Side-chain replacements in a minibinder against an MSMEG_0570 family protein

The target is an MSMEG_0570 family nitrogen starvation response protein from Alphaproteobacteria: MPEVRFTLRWPDGSEDVCYSPSTVITRFFTVGESYALPDFLTRARIGYEKASMRVAERYGYACTAAMAELDRIEARAATFEGQAEAAVACTAMSQ

The starting design is a 79-residue minibinder with three helices: MSRELLERIRAVMRRFSRLVDRMTVENLGALADEFYRIKREHRGLVRAAGDDESERRLAEHARQIYRSMDEIERAIRAD

Here is the predicted structure of the unmutated complex.
């Protein structure tokens, strides 16, 4: 199962480990790079929708885990939306 | 639900999947018109399907795609 875990560092310095059911997410984040919040969200949204599509194509059903993970990421990002120059870093990635 | 309606719903869902497969951070704006055409057609077809029990699972699947379409729309608007 080509699953990926990657670590995000949020603007307050906290870290989350995120799950993706597909390696396609690795095309959208590079370890050591930081993304302004709008750019981060664009990458997360496209990446997770592609990952969900890959699971659906392969197994014939929607991947609720990918949708839930994106929801969690979006909810966390929303807590920083008033913060000037808020950025999210990708600090680790493993397969 | 008529066979023709089912086939149209499936076709629109395939068009959406193909569109998402083509998307990159760089081409999002260029694909926006195609996305909105697909979104409009899909919503119209799902409304036409209603709560038809004979195709309940397909109708449920079609409604779950609303969430994916909302996420893609947010990505397009932020671009």
């Amino acid at each position: 199962m080509p699953e990926v875990r990657f670590t995000l560092r949020w603007p307050d310095g906290s870290e989350d480990v995120c799950y993706s059911p597909s390696t396609v997410i690795t095309r959208f984040f590079t370890v050591g790079e930081s993304y302004a919040l709008p750019d981060f969200l664009t990458r997360a949204r496209i990446g997770y929708e592609k990952a969900s599509m890959r699971v659906a194509e392969r197994y014939g059903y929607a991947c609720t885990a990918a949708m839930a993970e994106l929801d969690r990421i979006e909810a966390r990002a929303a807590t920083f939306e008033g913060q000037a120059e808020a950025a999210v870093a990708c600090t680790a990635m493993s397969q | 639900m008529s066979r023709e309606l089912l086939e149209r719903i499936r076709a629109v869902m395939r068009r959406f999947s193909r569109l998402v497969d083509r998307m990159t951070v760089e081409n999002l704006g260029a694909l926006a018109d195609e996305f909105y055409r697909i979104k409009r057609e899909h919503r119209g077809l799902v409304r036409a399907a209603g709560d038809d029990e004979s195709e309940r699972r397909l109708a449920e699947h079609a409604r779950q795609i609303y969430r994916s379409m909302d996420e893609i729309e947010r990505a397009i608007r932020a671009d």

The site is mostly helical. Target residues F28, I46, M53, M67 and L70 offer hydrophobic surface, interspersed with basic R45 and K50 and acidic E49, D71 and E74. The binder's first helix lies against target K50 and M53, its second meets target F28 and I46, and its third runs past target M67, E49, R45 and T42. All structures and binding effects described here are predicted by computation, not measured.

Each variant makes one or more replacements in the working design, the best binder so far, and is compared with it.

1. Q64M/R67K is expected to be a much weaker binder than the start. Both positions are on the third helix. Binder Q64 only grazes target A62, but R67 rests against target M67, hydrogen bonds to its backbone and forms a salt bridge with target D71. The variant has no reliable placement on the target. Lysine keeps the charge but lacks arginine's broad hydrogen-bonding head, which may matter, though either replacement could be responsible.

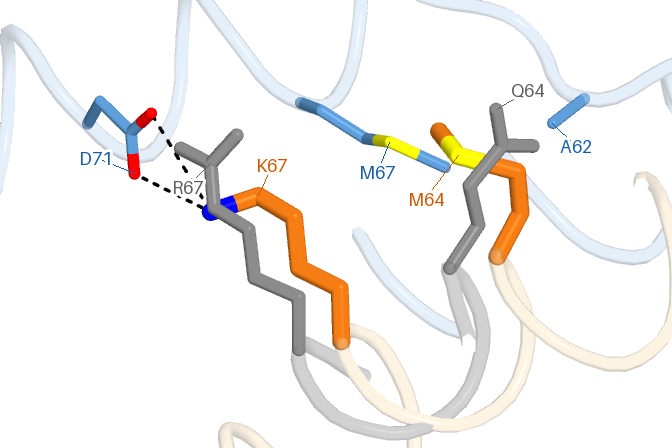
Q64M and R67K beside target A62, M67 and D71, with old side chains in gray, new ones in orange and target residues in blue. Each close-up shows one of several predicted models, with close polar atoms joined by dashes; the description keeps to bonds found in a majority of the models.

2. V20L/R74A should also bind far more weakly, and the model cannot place it with confidence. Binder V20, on the first helix, nestles among target E49, K50 and M53, where leucine may be too large. On the third helix, alanine gives up R74's contact with target R45 and its salt bridge to target E74. The two effects cannot be separated here.

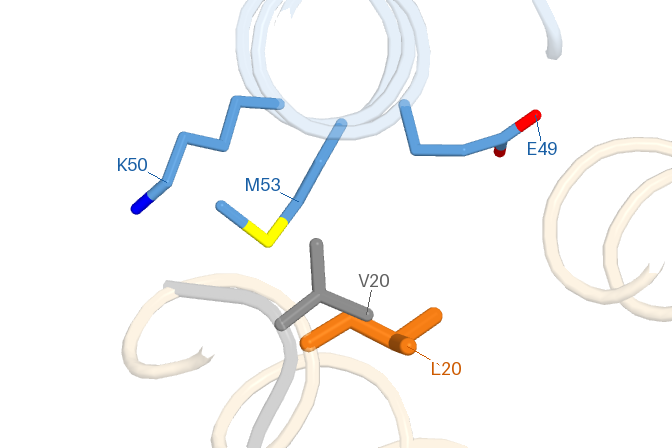
V20L overlaid on the working design's pose, with target E49, K50 and M53.

3. With R22W, the expectation is a much weaker binder. Binder R22 ends the first helix and hardly reaches target K50, yet putting a bulky, uncharged ring here leaves no dependable binding arrangement. The contacts do not explain so large an effect.

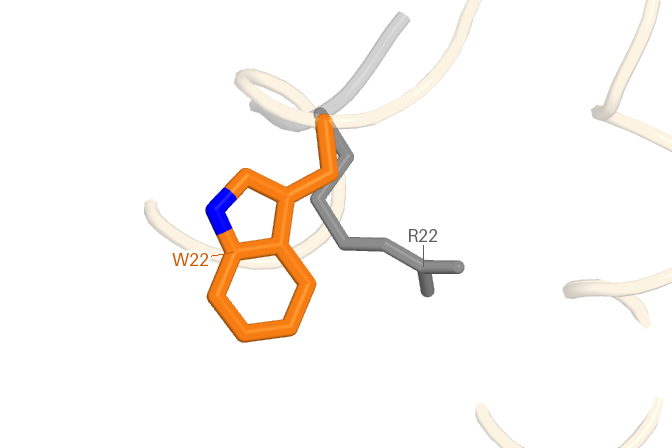
R22W, with no target residue close enough to be drawn.

4. Q64V is predicted to weaken binding sharply. Glutamine's faint contact with target A62 seems too little to explain why the variant's position becomes uncertain. Valine is less suited to a helix, but methionine suits one well and also featured in a much weaker prediction, so a preference for a polar residue is another possibility.

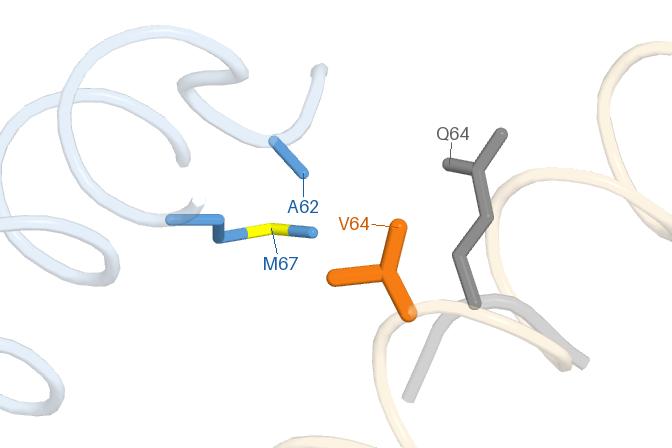
Q64V near target A62 and M67.

5. R67W/S68F is expected to be a far weaker binder. It exchanges two polar side chains on the third helix for large aromatics: R67, which links to target D71 and the M67 backbone, and S68, which hydrogen bonds to target E49. No convincing complex emerges. Lost polar bonds or crowding at either position could account for that.

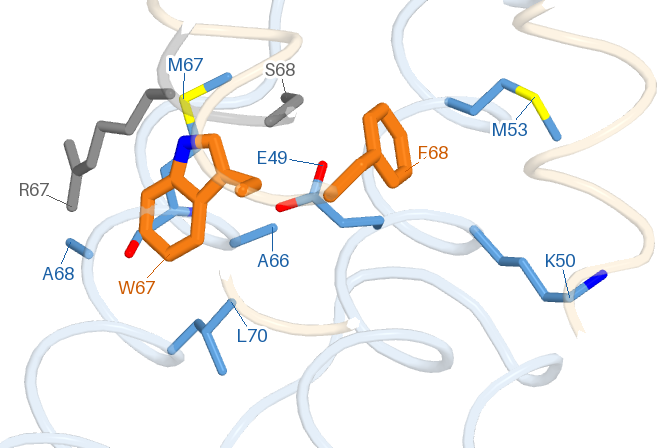
R67W and S68F overlaid on the working design's pose, with target residues including E49, M53, M67 and L70.

6. E71K is expected to be a stronger binder, and it becomes the working design. The original glutamate, on the third helix, forms a salt bridge with target R45 but sits close to the like charges of target D71 and E74. Lysine gives up that bridge and pairs with both acids, while keeping contact with target E49 and L70. Turning repulsion into attraction probably explains the gain. Nearby, binder A75 gains a backbone hydrogen bond with target T42, and binder R74 loses its bridge to target E74.

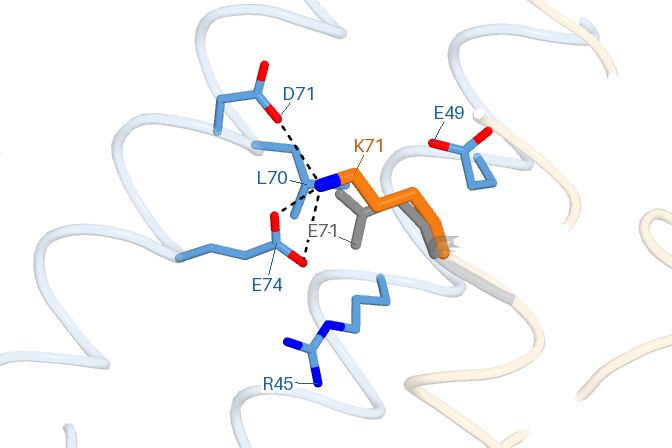
E71K among target R45, E49, L70, D71 and E74.

7. Adding S17Y/A75T gives a weaker predicted binder. On the first helix, tyrosine extends serine's marginal contact with target M53 into a patch covering M53, A56 and E57. On the third, threonine still meets target R45 but loses alanine's contact and backbone hydrogen bond with target T42. The interface shifts elsewhere too: binder M23, H61 and I65 gain contacts, while V25 leaves target R43 and K71 no longer lies against target E74. The new contacts apparently fail to repay the losses, though neither replacement can be singled out.

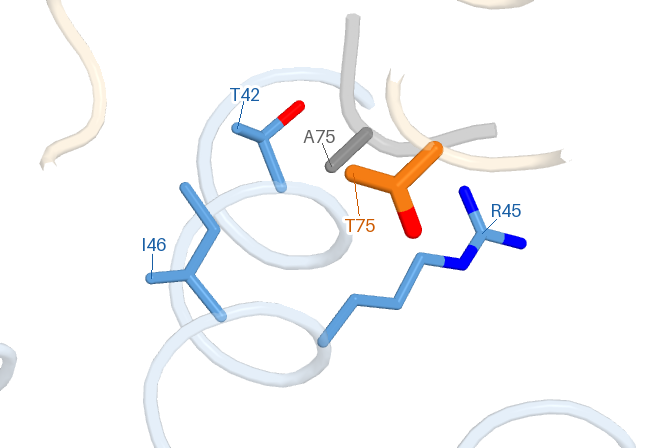
A75T beside target T42, R45 and I46.

8. Much weaker binding is expected from V25L/A75E, whose placement is unresolved. Binder V25, on the second helix, touches target F28 and R43, while A75 lies against target T42 and R45. Both replacements add bulk, so either might overfill a close fit, even though glutamate could in principle pair with target R45.

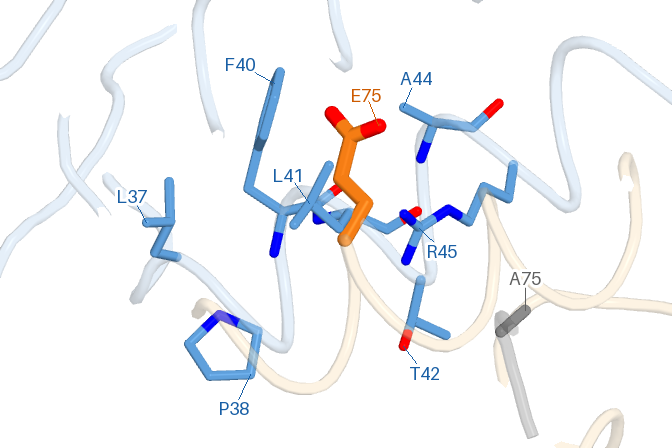
A75E overlaid on the working design's pose, with target residues including P38, L41, T42 and R45.

9. L28V/R74H is expected to bind about as well as the working design, and is not carried forward. On the second helix, the shorter valine still reaches target I46. Histidine keeps arginine's contact with target R45 without putting two positive charges together, and binder M23 gains a contact with target I46. Both replacements seem tolerated because the existing contacts survive.

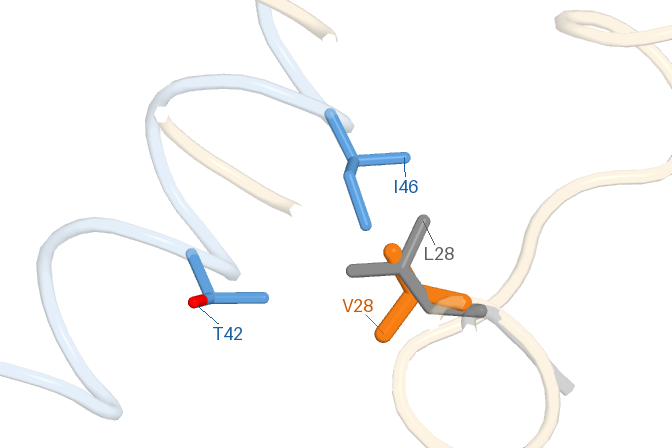
L28V near target T42 and I46.

10. V25F makes for a much weaker binder in the prediction. Valine fits against target F28 and R43, whereas the phenylalanine variant cannot be positioned reliably. An aromatic ring might look like a natural partner for target F28, but there may be room only for a compact side chain, which would also fit the variant containing V25L.

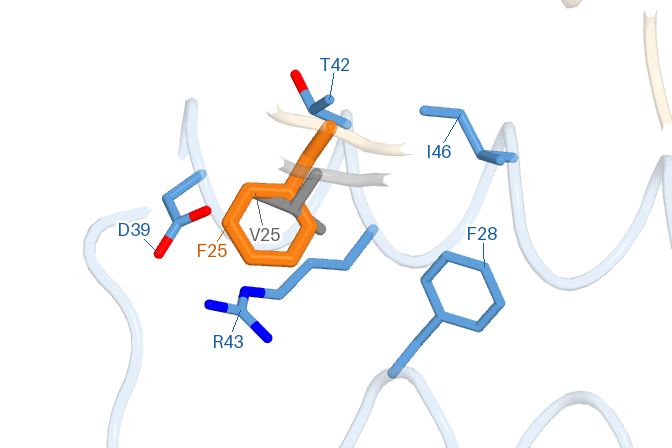
V25F with target F28, D39, T42, R43 and I46.

11. R22Y/K71R is expected to be a far weaker binder. Tyrosine at binder position 22 only brushes target K50, as arginine did. The visible change is at position 71, where arginine keeps the salt bridge to target D71 and lies against target M67 and L70, but loses target E49 and E74. Binder R74 takes over the bridge to E74, and A75 loses its hydrogen bond with target T42. Either replacement may contribute.

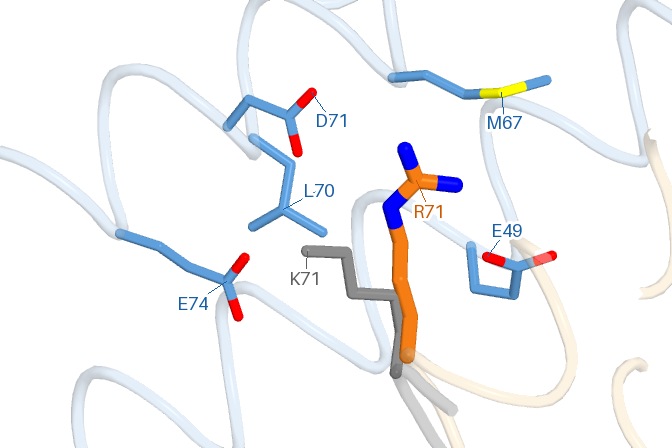
K71R with target E49, M67, L70, D71 and E74.

12. R67A brings a large drop in predicted binding. In the working design, this arginine bridges target E49 and D71, rests on target M67 and hydrogen bonds to its backbone. Alanine makes no lasting contact, and the hydrogen bond between binder A75 and target T42 also disappears. The long, positive side chain appears to anchor the third helix.

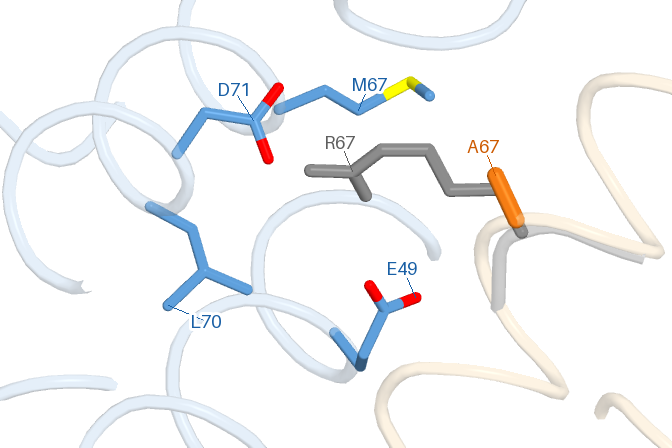
R67A near target E49, M67, L70 and D71.

13. For V20E/L28N, the prediction is a much weaker binder with no trustworthy bound position. Binder V20 sits against target E49, K50 and M53, and L28 against target I46. Both replacements put polar groups where hydrocarbon was, and burying such groups costs them their bonds to water. That could hurt at either position.

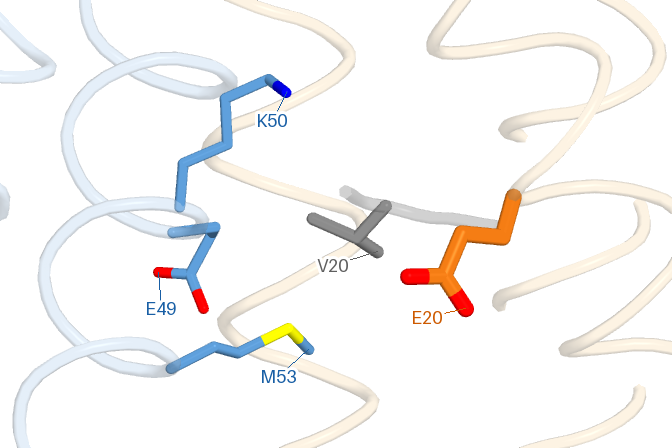
V20E overlaid on the working design's pose, beside target E49, K50 and M53.

14. V20D alone is expected to be a far weaker binder, again without a well-defined complex. Aspartate is close to valine in size, but offers little hydrophobic surface to target M53 and brings negative charge near target E49. Together with the leucine and glutamate variants, this suggests that the position needs something both compact and nonpolar.

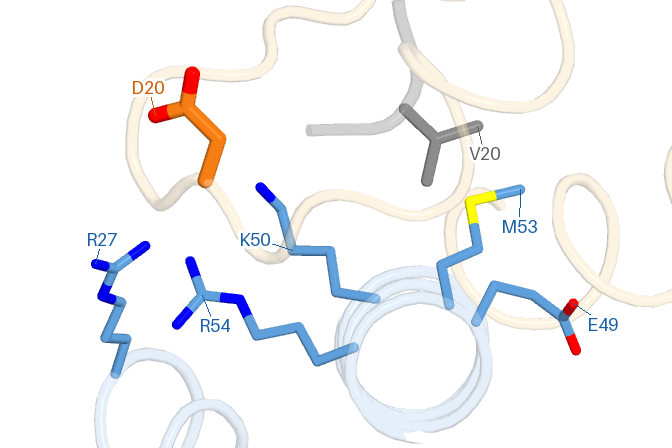
V20D overlaid on the working design's pose, with target R27, E49, K50, M53 and R54.

15. K71R on its own is predicted to bind much more weakly, so this loss does not require R22Y. Lysine pairs with target D71 and E74, while arginine here turns toward target E49 and M67. Binder R74 picks up target E74, but R67 loses its bridge to target D71, V20 its snug contact with target K50, and A75 its hydrogen bond with target T42. In neither variant containing it does R71 engage both D71 and E74, so shape seems to matter alongside charge.

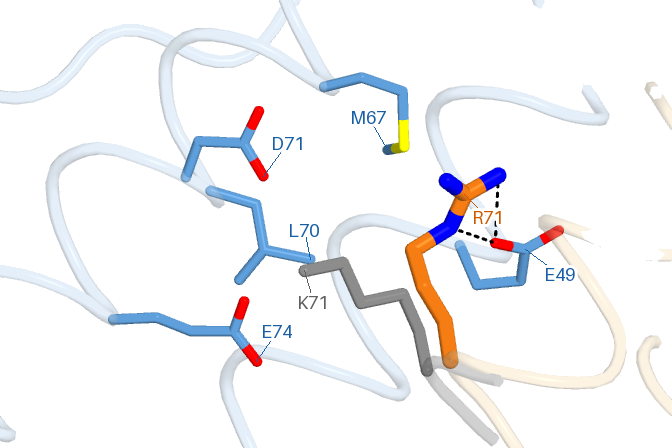
K71R among target E49, M67, L70, D71 and E74.

16. S68K is expected to be a weaker binder. Serine hydrogen bonds to target E49, and lysine replaces this with a salt bridge and adds a hydrogen bond to target S52. However, binder K71 loses contact with target E49, and A75 loses its hydrogen bond with target T42. The longer side chain may win its contacts at its neighbors' expense.

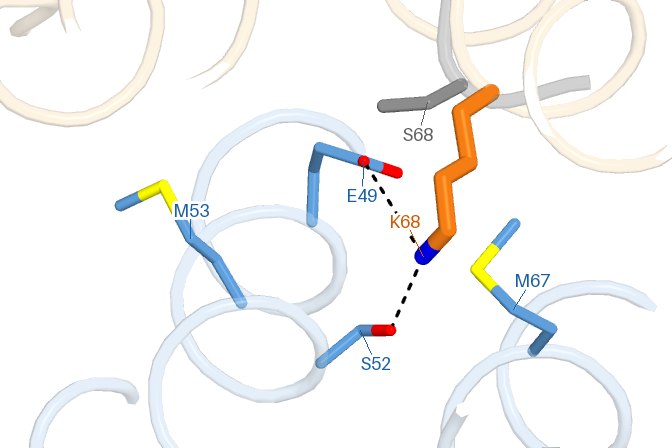
S68K beside target E49, S52, M53 and M67.

17. With A75Y, predicted binding falls steeply, and the binder's placement becomes uncertain. Alanine's methyl group lets the third helix lie close to target T42 and R45, where a tyrosine ring probably cannot fit. The variants containing threonine and glutamate here are consistent with limited space.

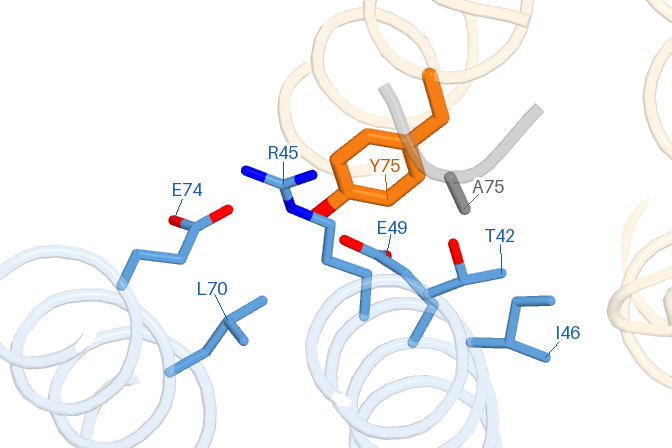
A75Y with target residues including T42, R45, I46 and E49.

18. F16Y/D79Q is expected to be a stronger binder, and both replacements join the working design. On the first helix, tyrosine lies against target M53 as phenylalanine did. At the binder's C-terminus, aspartate skims target T42, while glutamine has no persistent partner. Binder A75 loses its hydrogen bond with target T42, so that bond appears dispensable. The contacts do not explain the gain, and neither replacement can claim it alone.

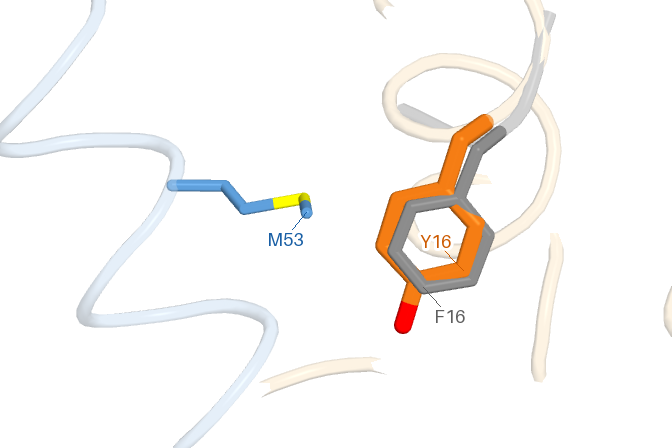
F16Y beside target M53.

The best design overall carries F16Y/E71K/D79Q and is expected to be a much stronger binder than the start, with a confidently modelled interface: MSRELLERIRAVMRRYSRLVDRMTVENLGALADEFYRIKREHRGLVRAAGDDESERRLAEHARQIYRSMDKIERAIRAQ

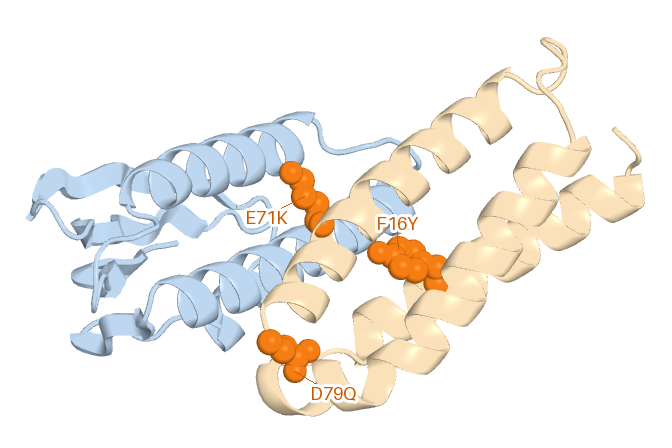
The whole final complex, with the target in pale blue, the binder in pale orange and side chains that differ from the start as orange spheres.

The predictions favor a binder that meets this target's acidic patch with well-placed positive charge. That means lysine at binder position 71, pairing with target D71 and E74, and arginine at 67, holding target D71 and M67. Glutamate and arginine both fare worse at 71, as does alanine at 67. Next door, a small serine at 68 suits target E49 better than lysine does.

Around these charges, the predictions favor compact nonpolar side chains: binder V20 against target E49, K50 and M53, V25 against target F28 and R43, and A75 against target T42 and R45. An aromatic at 16 covers target M53, and leucine or valine at 28 covers target I46. They argue against negative charge at 20 and large rings at 25 or 75. They also favor keeping binder R22 and Q64, where tryptophan and valine respectively are costly despite how little the original residues touch the target.